The target was the T9SS type A sorting domain-containing protein of Hymenobacter cellulosilyticus.

Target sequence: MGRFTLHLADAAPRTGLRLSLLDATGRTVYAQALAPTSTQVPVVVGPQPAGLYLLRLEGPNGFLATQRLVLQ

Starting antibody Fv, numbered sequentially along each chain: VH: EVQLVESGGGLVQPGGSLRLSCVASGFTFSSYAMNWVRQAPGKGLEWLSYIRSDGSTIYYADSVKGRFTISRDNAKNSMYLQMNSLRAEDTAVYYCVRGPADGGTVEIGDGSLSWGQGTLVTVSS VL: DIVMTQSPLSLPVTPGEPASISCRSSQSLQMFGENLLDWYLQKPGQSPQLLIYLASRRASGVPDRFSGSGSGTDFTLKISRVEAEDVGVYYCMQDIKHITFGQGTRLEIK

The two are predicted to dock like this:
């Protein structure tokens, strides 16, 4: 299904955020600019092969957060 | 704040059994795979077992395969390790360790493993 | 399994001097366009705590005297000036497959 809710840390920036999903080869298979008003951000990445992925959240001033994600 | 609390350790004779528990809080437990890791006194860290968030995929280290069984109960935010046929070399501090997310609510940070404080298992005559 | 090999295993250091720890993996740790190598510090009586992730990024609250480098199969952790609070066992770790750790490097003040 490729659906999940992203929970942002309270300290995360609220502007200039870009979420991406990378496959094992480093190919970006999904990307979205975020301007969240809440710490809970629904995300729909669409159909992707089952496997391990990296969520990457980038922001201003070198902000980087990541999370490994298994899609089914 | 993510917290993992192990319990169930103790002194047991060789050939005996113990069941360890890990209670999770501060995150959506049902969204995450989980691991058991142990450390014998004065030794390094050894991964033991992995369980997927829904319990559908389980792996074991060769050193414990056939003797240890990992399980989880997402309604109780808990993971378990049933340890049978215990041996002296199983003496260690046992840690529960959070693994990758696979749906539901996903926390995003530095991607680090979250560790419990450990529970001591001593296998001795 | 991915075997992680650290050197040295024992590292006595004079306070104020630099320290360097090597970690080699039996397979490349490159995935997602990153190097998936983490460094942990286990202080006496404590659980392991993250020090460096993605080979080179410091975890929150980690002093800038700690730095990580390397790629593929060859990685290094450096401490520019060792302090008394840095005592403990340092582990490199990968979790591309099931988690595996290096043997640990015990850093001690001499």
């Amino acid at each position: 299904m490729g659906r999940f809710t992203l929970h942002l840390a309270d300290a995360a920036p609220r502007t200039g955020l870009r979420l991406s999903l990378l496959d094992a080869t480093g190919r970006t298979v999904y990307a979205q600019a975020l301007a969240p008003t809440s710490t809970q951000v629904p995300v729909v990445v669409g159909p992707q092969p089952a496997g391990l992925y990296l969520l990457r959240l980038e922001g201003p001033n070198g902000f980087l957060a990541t999370q490994r994600l298994v899609l089914q | 704040e993510v917290q993992l609390v192990e319990s169930g350790g103790g002194l047991v004779q060789p050939g005996g059994s113990l069941r360890l528990s890990c209670v999770a809080s501060g995150f959506t437990f049902s969204s995450y795979a989980m691991n058991w890791v142990r450390q014998a006194p004065g030794k390094g860290l050894e991964w033991l077992s992995y369980i997927r968030s829904d319990g559908s995929t389980i792996y074991y280290a060769d050193s414990v395969k056939g003797r240890f069984t990992i399980s989880r109960d997402n309604a109780k935010n808990s993971m378990y390790l049933q340890m049978n046929s215990l041996r002296a070399e199983d003496t260690a501090v046992y840690y529960c360790v959070r693994g990758p997310a696979d749906g539901g609510t996903v926390e995003i940070g530095d991607g680090s493993l979250s560790w419990g404080q450990g529970t001591l298992v001593t296998v001795s005559s | 399994d991915i075997v992680m090999t650290q050197s040295p295993l024992s590292l006595p250091v004079t306070p104020g001097e630099p320290a360097s720890i090597s970690c080699r993996s039996s397979q490349s740790l490159q995935m997602f366009g990153e190097n998936l190598l983490d460094w942990y510090l286990q202080k006496p009586g404590q659980s392991p705590q993250l020090l460096i992730y993605l080979a080179s990024r410091r975890a929150s609250g980690v002093p800038d005297r700690f730095s990580g480098s390397g790629s593929g199969t060859d990685f290094t952790l450096k401490i520019s000036r060792v302090e008394a609070e840095d005592v403990g066992v340092y582990y490199c770790m990968q979790d591309i497959k099931h988690i595996t750790f290096g043997q640990g490097t015990r850093l001690e003040i001499k």

All structures and effects on binding were computational calls, not measurements.

Aspartate in place of heavy Gly103, glycine in place of heavy Asp110 and asparagine in place of light Arg57 yielded a looser predicted binder. Light Arg57, in CDR-L2, had rested against target Leu64, while the two CDR-H3 residues made little contact. The mutant had no reliable pose from which to trace the cause.

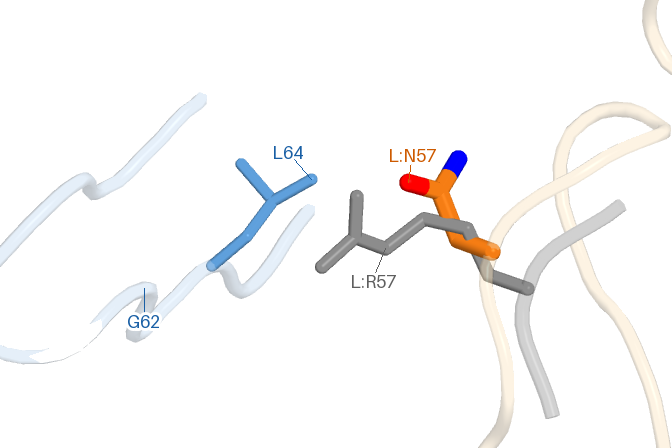
Asparagine in place of light Arg57 near target Gly62 and Leu64, with the old side chain gray, the new orange and the target blue. Only one of the repeated predictions is pictured each time, with dashes for its possible hydrogen bonds; the text goes by what most predictions agree on, which may be fewer bonds.

Alanine in place of heavy Gly104, with aspartate in place of heavy Gly109, was predicted to be about affinity-neutral. Position 104 kept its backbone hydrogen bond to target Thr5, and position 109 gained one to target Thr66. Such bonds need no particular side chain, which may explain the tolerance.

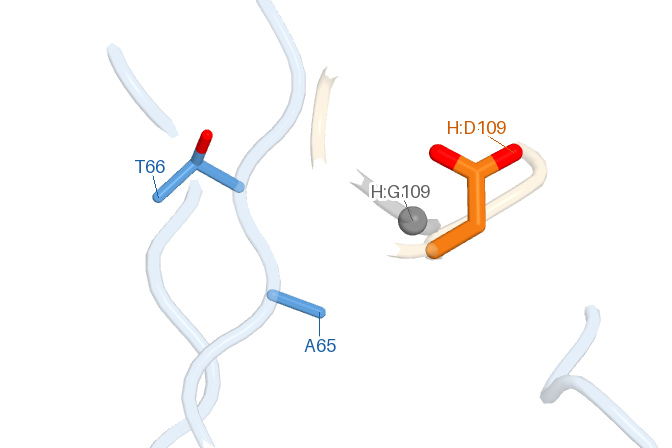
Aspartate in place of heavy Gly109, with target Ala65 and Thr66.

The mutant with threonine in place of heavy Gly104 and leucine in place of light Phe32 was classed as roughly neutral for predicted affinity. The bond to target Thr5 survived again. In CDR-L1, leucine lost target Leu22 but still covered Asp23, Ala24, Leu52, Tyr53 and Leu54, suggesting that this largely nonpolar patch did not require a ring.

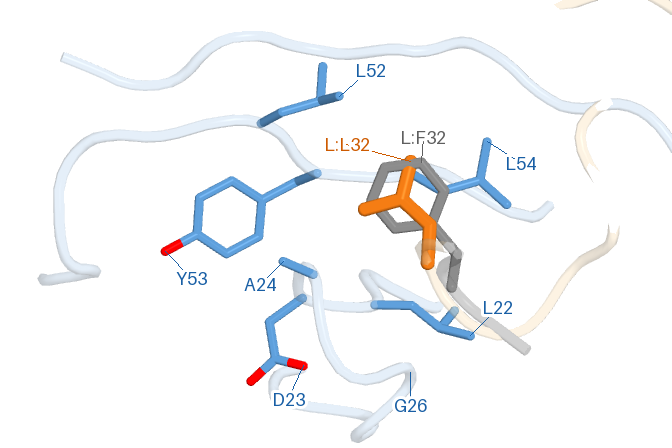
Leucine in place of light Phe32, with target Leu22, Ala24, Leu54 and neighbours.

The model suggested that proline in place of heavy Glu107, glycine in place of heavy Asp110 and arginine in place of light Gly33 lowered affinity. Heavy Glu107 had hydrogen-bonded to target His7, which a proline side chain cannot do. No dependable pose emerged, so the responsible replacement remained unknown.

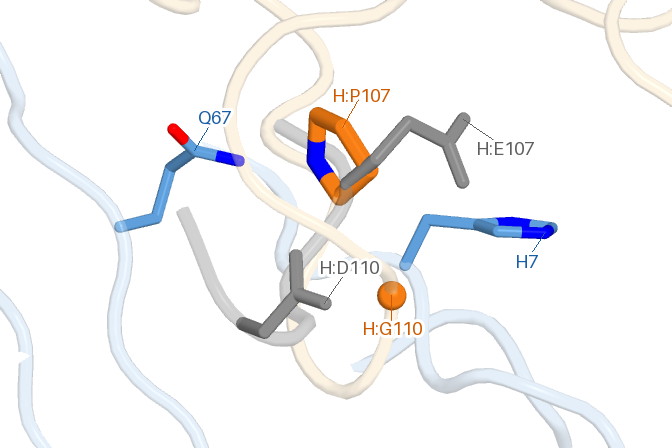
Proline in place of heavy Glu107 and glycine in place of heavy Asp110, with target His7 and Gln67.

Tryptophan in place of light Asp95 was flagged as a predicted affinity gain. This CDR-L3 position traded a salt bridge with target Arg68 for packing against it, while keeping a backbone hydrogen bond. An indole offers a broad face to arginine, plausibly worth more than an exposed ion pair. The mutant became the running best.

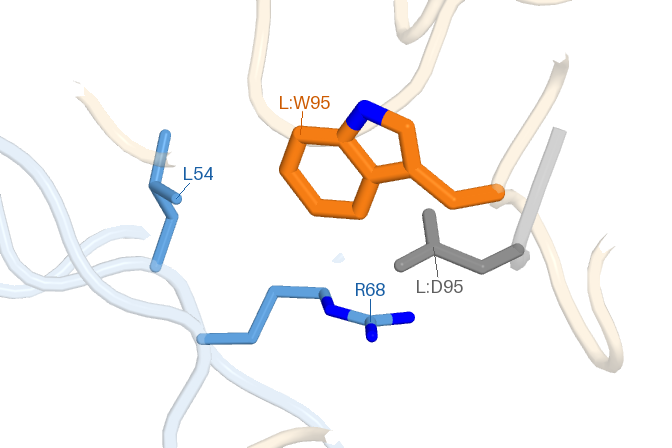
Tryptophan in place of light Asp95, with target Leu54 and Arg68.

Grafting leucine in place of heavy Pro100 and asparagine in place of light Phe32 onto the running best greatly loosened its predicted grip. Heavy Leu100 lay against target Arg68, as proline had. Light Asn32 bonded to the backbone of target Asp23 but gave up packing on Ala24, Leu52 and Tyr53. A small polar group on this greasy patch was the likelier culprit.

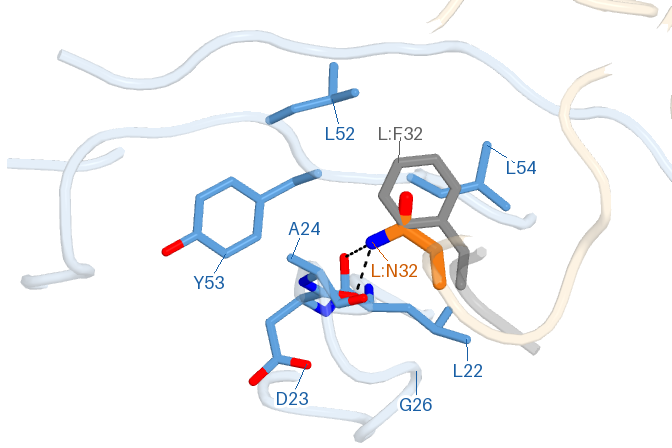
Asparagine in place of light Phe32, with target Asp23, Leu52, Tyr53 and neighbours.

Phenylalanine in place of light Arg57 yielded a binder predicted to be about equivalent to the running best. Both side chains leaned on target Leu64, so the positive charge appeared dispensable. New backbone bonds from heavy Asp110 and Gly111 to target Thr66 brought no evident benefit.

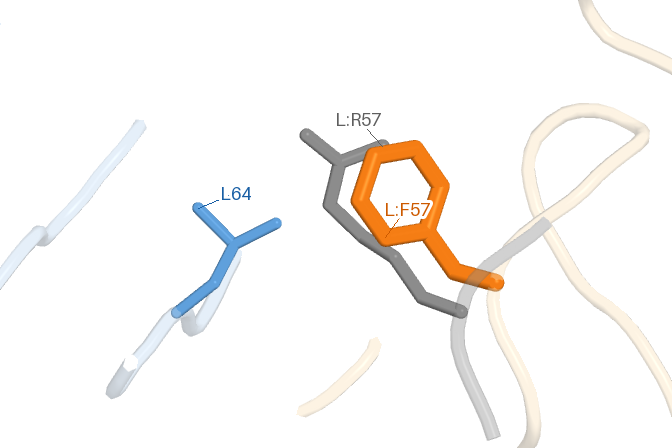
Phenylalanine in place of light Arg57, with target Leu64.

Aspartate in place of both heavy Glu107 and light Trp95 came out as roughly affinity-neutral in the prediction. The shorter heavy-chain acid hydrogen-bonded to target His7, where glutamate had only packed in the running best, and light Asp95 restored the salt bridge to target Arg68. The new bond may have offset the loss of the indole.

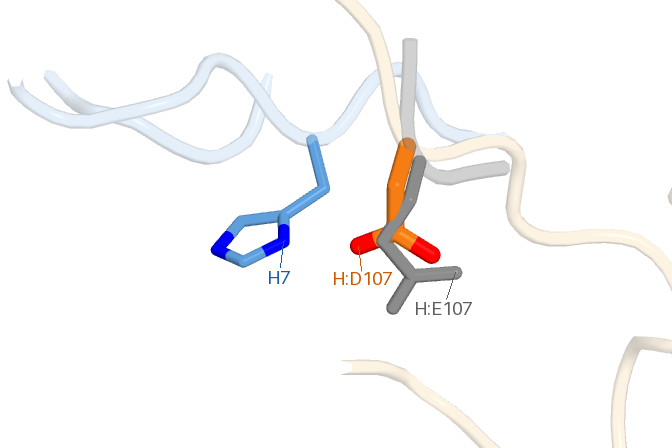
Aspartate in place of heavy Glu107, with target His7.

The mutant with valine in place of heavy Thr105, tryptophan in place of heavy Ile108 and aspartate in place of light Leu36 was predicted to be affinity-enhancing. Heavy Val105 settled against target His7. Heavy Trp108 kept isoleucine's contacts with target Leu6, Leu8, Leu55, Leu57, Ala65 and Thr66 and added Gln67, suggesting a hydrophobic site with room for a large ring. Light Asp36 formed a salt bridge with target Arg68, where leucine had made no lasting contact. All three were carried forward, their separate contributions unknown.

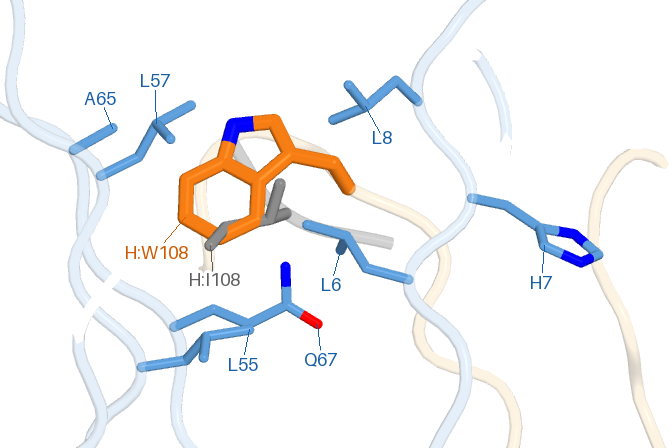
Tryptophan in place of heavy Ile108, with target Leu6, Leu8, Leu55, Leu57 and neighbours.

The model suggested that histidine in place of heavy Arg52, with aspartate in place of heavy Glu107, left affinity far lower. Histidine, in CDR-H2, still touched target Gln72 but lacked arginine's hydrogen bond to it. Heavy Asp107 kept its bond to target His7, though it and heavy Val105 stopped packing there. Since aspartate had been tolerated earlier, suspicion fell more on the loss of the long arginine.

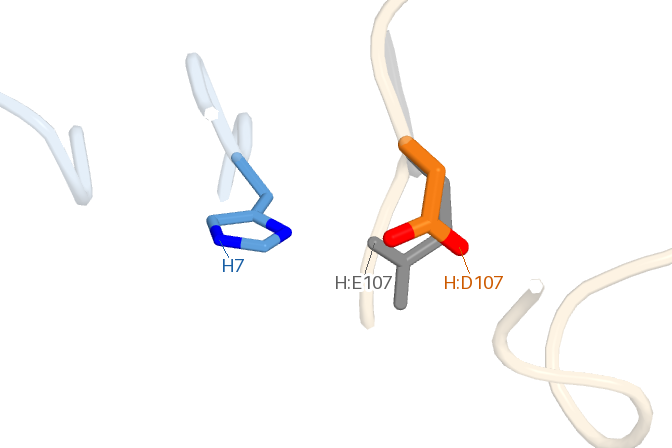
Aspartate in place of heavy Glu107, with target His7.

Phenylalanine in place of heavy Glu107 was flagged as a large predicted affinity loss. The ring packed against target His7 but could not hydrogen-bond to it, and heavy Val105 lost contact with that histidine. This single replacement implied that a polar partner suited the site better than nonpolar bulk.

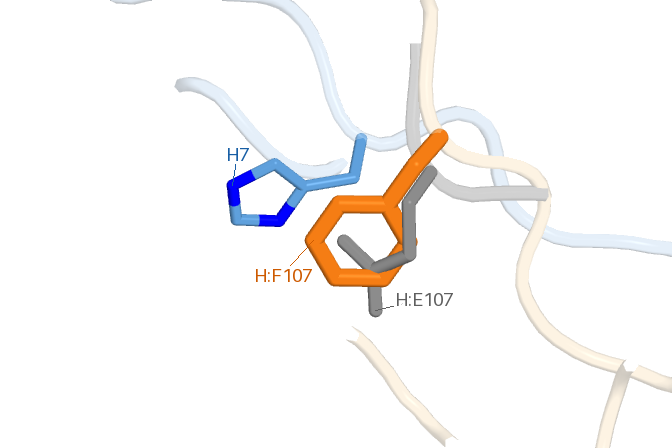
Phenylalanine in place of heavy Glu107, with target His7.

Grafting on isoleucine in place of heavy Val106, leucine in place of light Gly33 and histidine in place of light Tyr53 sharply loosened the modelled grip. Heavy Ile106 kept target Phe4 and Leu6 but lost Leu69. Light Leu33 pressed against target Gly26, and light His53, in the framework, swapped packing on target Thr66 for a hydrogen bond. The contacts did not single out a cause.

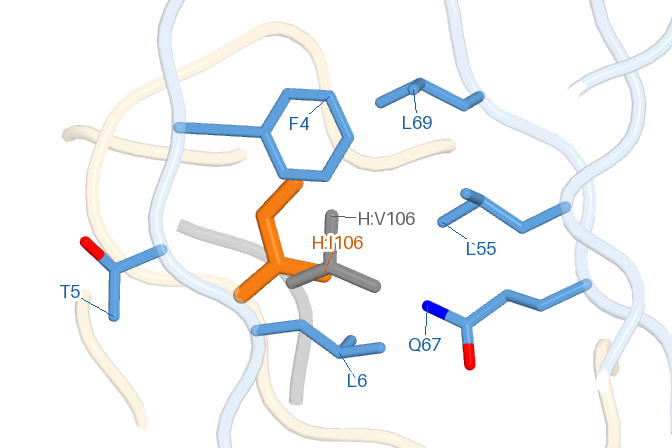
Isoleucine in place of heavy Val106, with target Phe4, Leu6, Leu69 and neighbours.

Glycine in place of heavy Pro100, phenylalanine in place of light Trp95 and threonine in place of light Ile96 yielded a far looser predicted binder. The old residues had respectively packed against target Val70, packed against Arg68 and grazed Leu52. Every replacement removed nonpolar surface, and glycine may have slackened CDR-H3, but no trustworthy pose was available to check either idea.

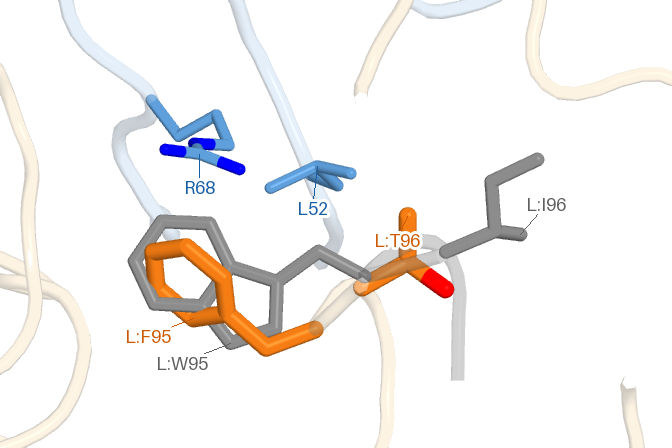
Phenylalanine in place of light Trp95 and threonine in place of light Ile96, with target Leu52 and Arg68.

Aspartate in place of heavy Val105, with leucine in place of both heavy Trp108 and light Asp36, was predicted to be affinity-reducing. Heavy Leu108 fell short of target Leu8, and the salt bridge from light position 36 to target Arg68 vanished. Heavy Asp105 gained a hydrogen bond to target His7 as heavy Glu107 lost its own. The result supported the earlier trio as a group.

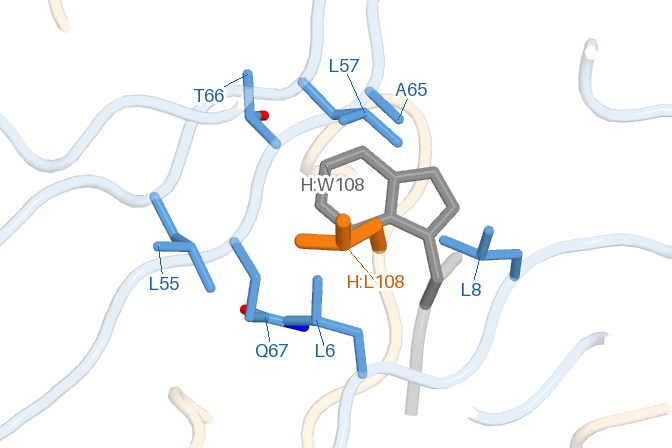
Leucine in place of heavy Trp108, with target Leu6, Leu8, Leu55, Leu57 and neighbours.

The mutant with tyrosine in place of light Phe32 and serine in place of light Gly33 was classed as strongly affinity-reducing in the prediction. Tyrosine left target Leu52, Tyr53 and Leu54 for Leu22, Thr25 and Gly26, while serine merely brushed target Arg56. Either the hydroxyl suited the nonpolar patch poorly or the loop needed glycine's flexibility.

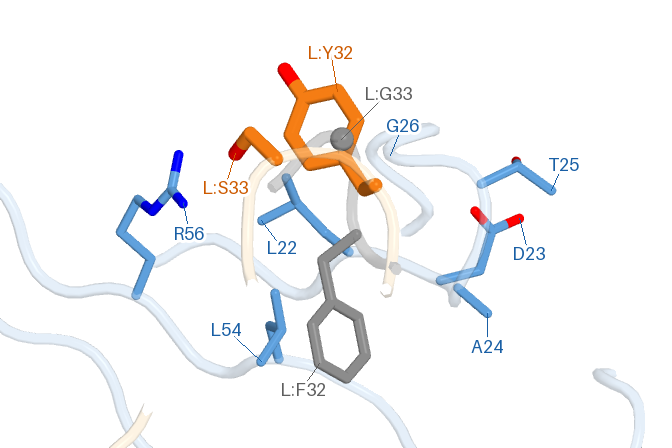
Tyrosine in place of light Phe32 and serine in place of light Gly33, with target Leu22, Thr25, Gly26 and neighbours.

The model suggested that serine in place of heavy Tyr32 left affinity lower than before. This CDR-H1 tyrosine had only skimmed target Gln67, and serine made no consistent contact. So small a change hardly explained the loss; the ring may have supported neighbouring loops.

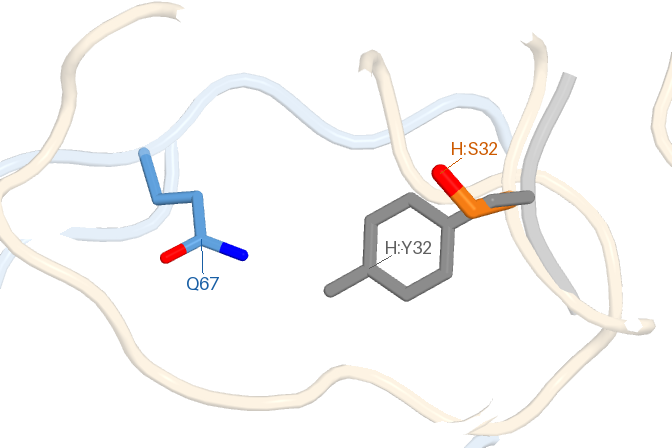
Serine in place of heavy Tyr32, with target Gln67.

Lysine in place of heavy Arg52, serine in place of heavy Asp102 and asparagine in place of light Tyr53 were together flagged as a predicted affinity loss. Both heavy positions lost hydrogen bonds to target Gln72, and light Asn53 bonded to target Thr66 instead of packing against it. Positive charge alone seemed unable to stand in for arginine, although the three effects were not separated.

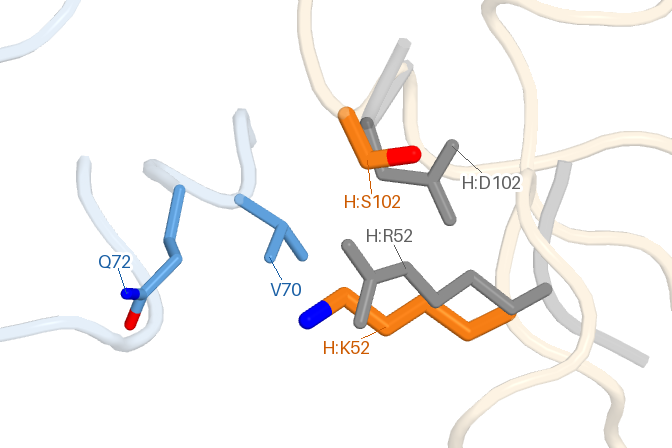
Serine in place of heavy Asp102 and lysine in place of heavy Arg52, with target Val70 and Gln72.

Grafting leucine in place of heavy Pro100 and isoleucine in place of heavy Val106 onto the running best improved its predicted grip, and both were kept. Leucine added target Arg68 to proline's contact with Val70. Isoleucine retained target Phe4, Leu6 and Leu69 and reached Leu55, apparently filling the hydrophobic site more fully. Each had appeared in a much poorer mutant, suggesting that the accompanying replacements had driven those losses.

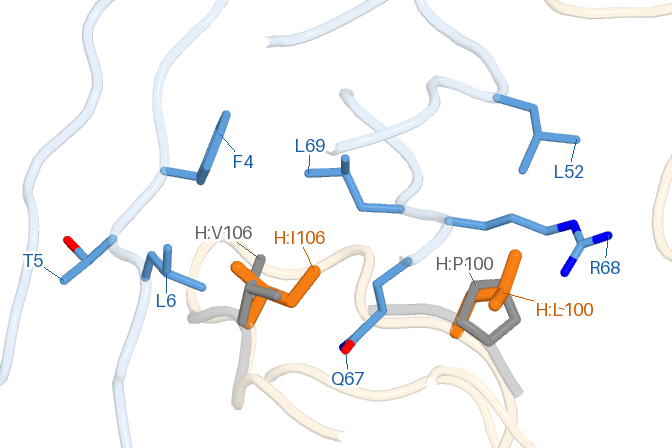
Isoleucine in place of heavy Val106 and leucine in place of heavy Pro100, with target Phe4, Leu6, Arg68, Leu69 and neighbours.

This mutant was the overall best, with a confidently modelled interface and predicted binding far better than at the start. It carried heavy Leu100, Val105, Ile106 and Trp108, and light Asp36 and Trp95.

Final sequence: VH: EVQLVESGGGLVQPGGSLRLSCVASGFTFSSYAMNWVRQAPGKGLEWLSYIRSDGSTIYYADSVKGRFTISRDNAKNSMYLQMNSLRAEDTAVYYCVRGLADGGVIEWGDGSLSWGQGTLVTVSS VL: DIVMTQSPLSLPVTPGEPASISCRSSQSLQMFGENDLDWYLQKPGQSPQLLIYLASRRASGVPDRFSGSGSGTDFTLKISRVEAEDVGVYYCMQWIKHITFGQGTRLEIK

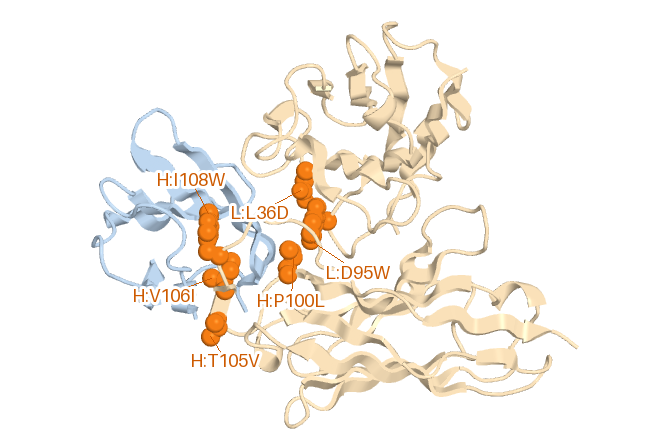
The whole final complex, with the target pale blue, the binder pale orange and the side chains that differ from the start as orange spheres.

The predictions favored a CDR-H3 whose backbone paired with the target strand at Thr5 and His7, with bulky hydrophobic side chains at heavy 106 and 108 covering target Phe4, Leu6, Leu8, Leu55, Leu57 and Leu69. Leucine at heavy 100 suited target Arg68 and Val70. Target Arg68 was best served by both an aromatic face, light Trp95, and nearby acids, light Asp36 and Asp38. Target His7 called for an acid at heavy 107, target Gln72 for arginine at heavy 52, and the patch around target Leu52 and Leu54 for phenylalanine or leucine at light 32.

The predictions disfavored phenylalanine at heavy 107 and serine at heavy 32. Less certainly, because those replacements came in combinations, they also argued against polar groups at light 32 and against replacing light Gly33 or light Tyr53. Extra hydrogen bonds alone did not reliably improve predicted binding.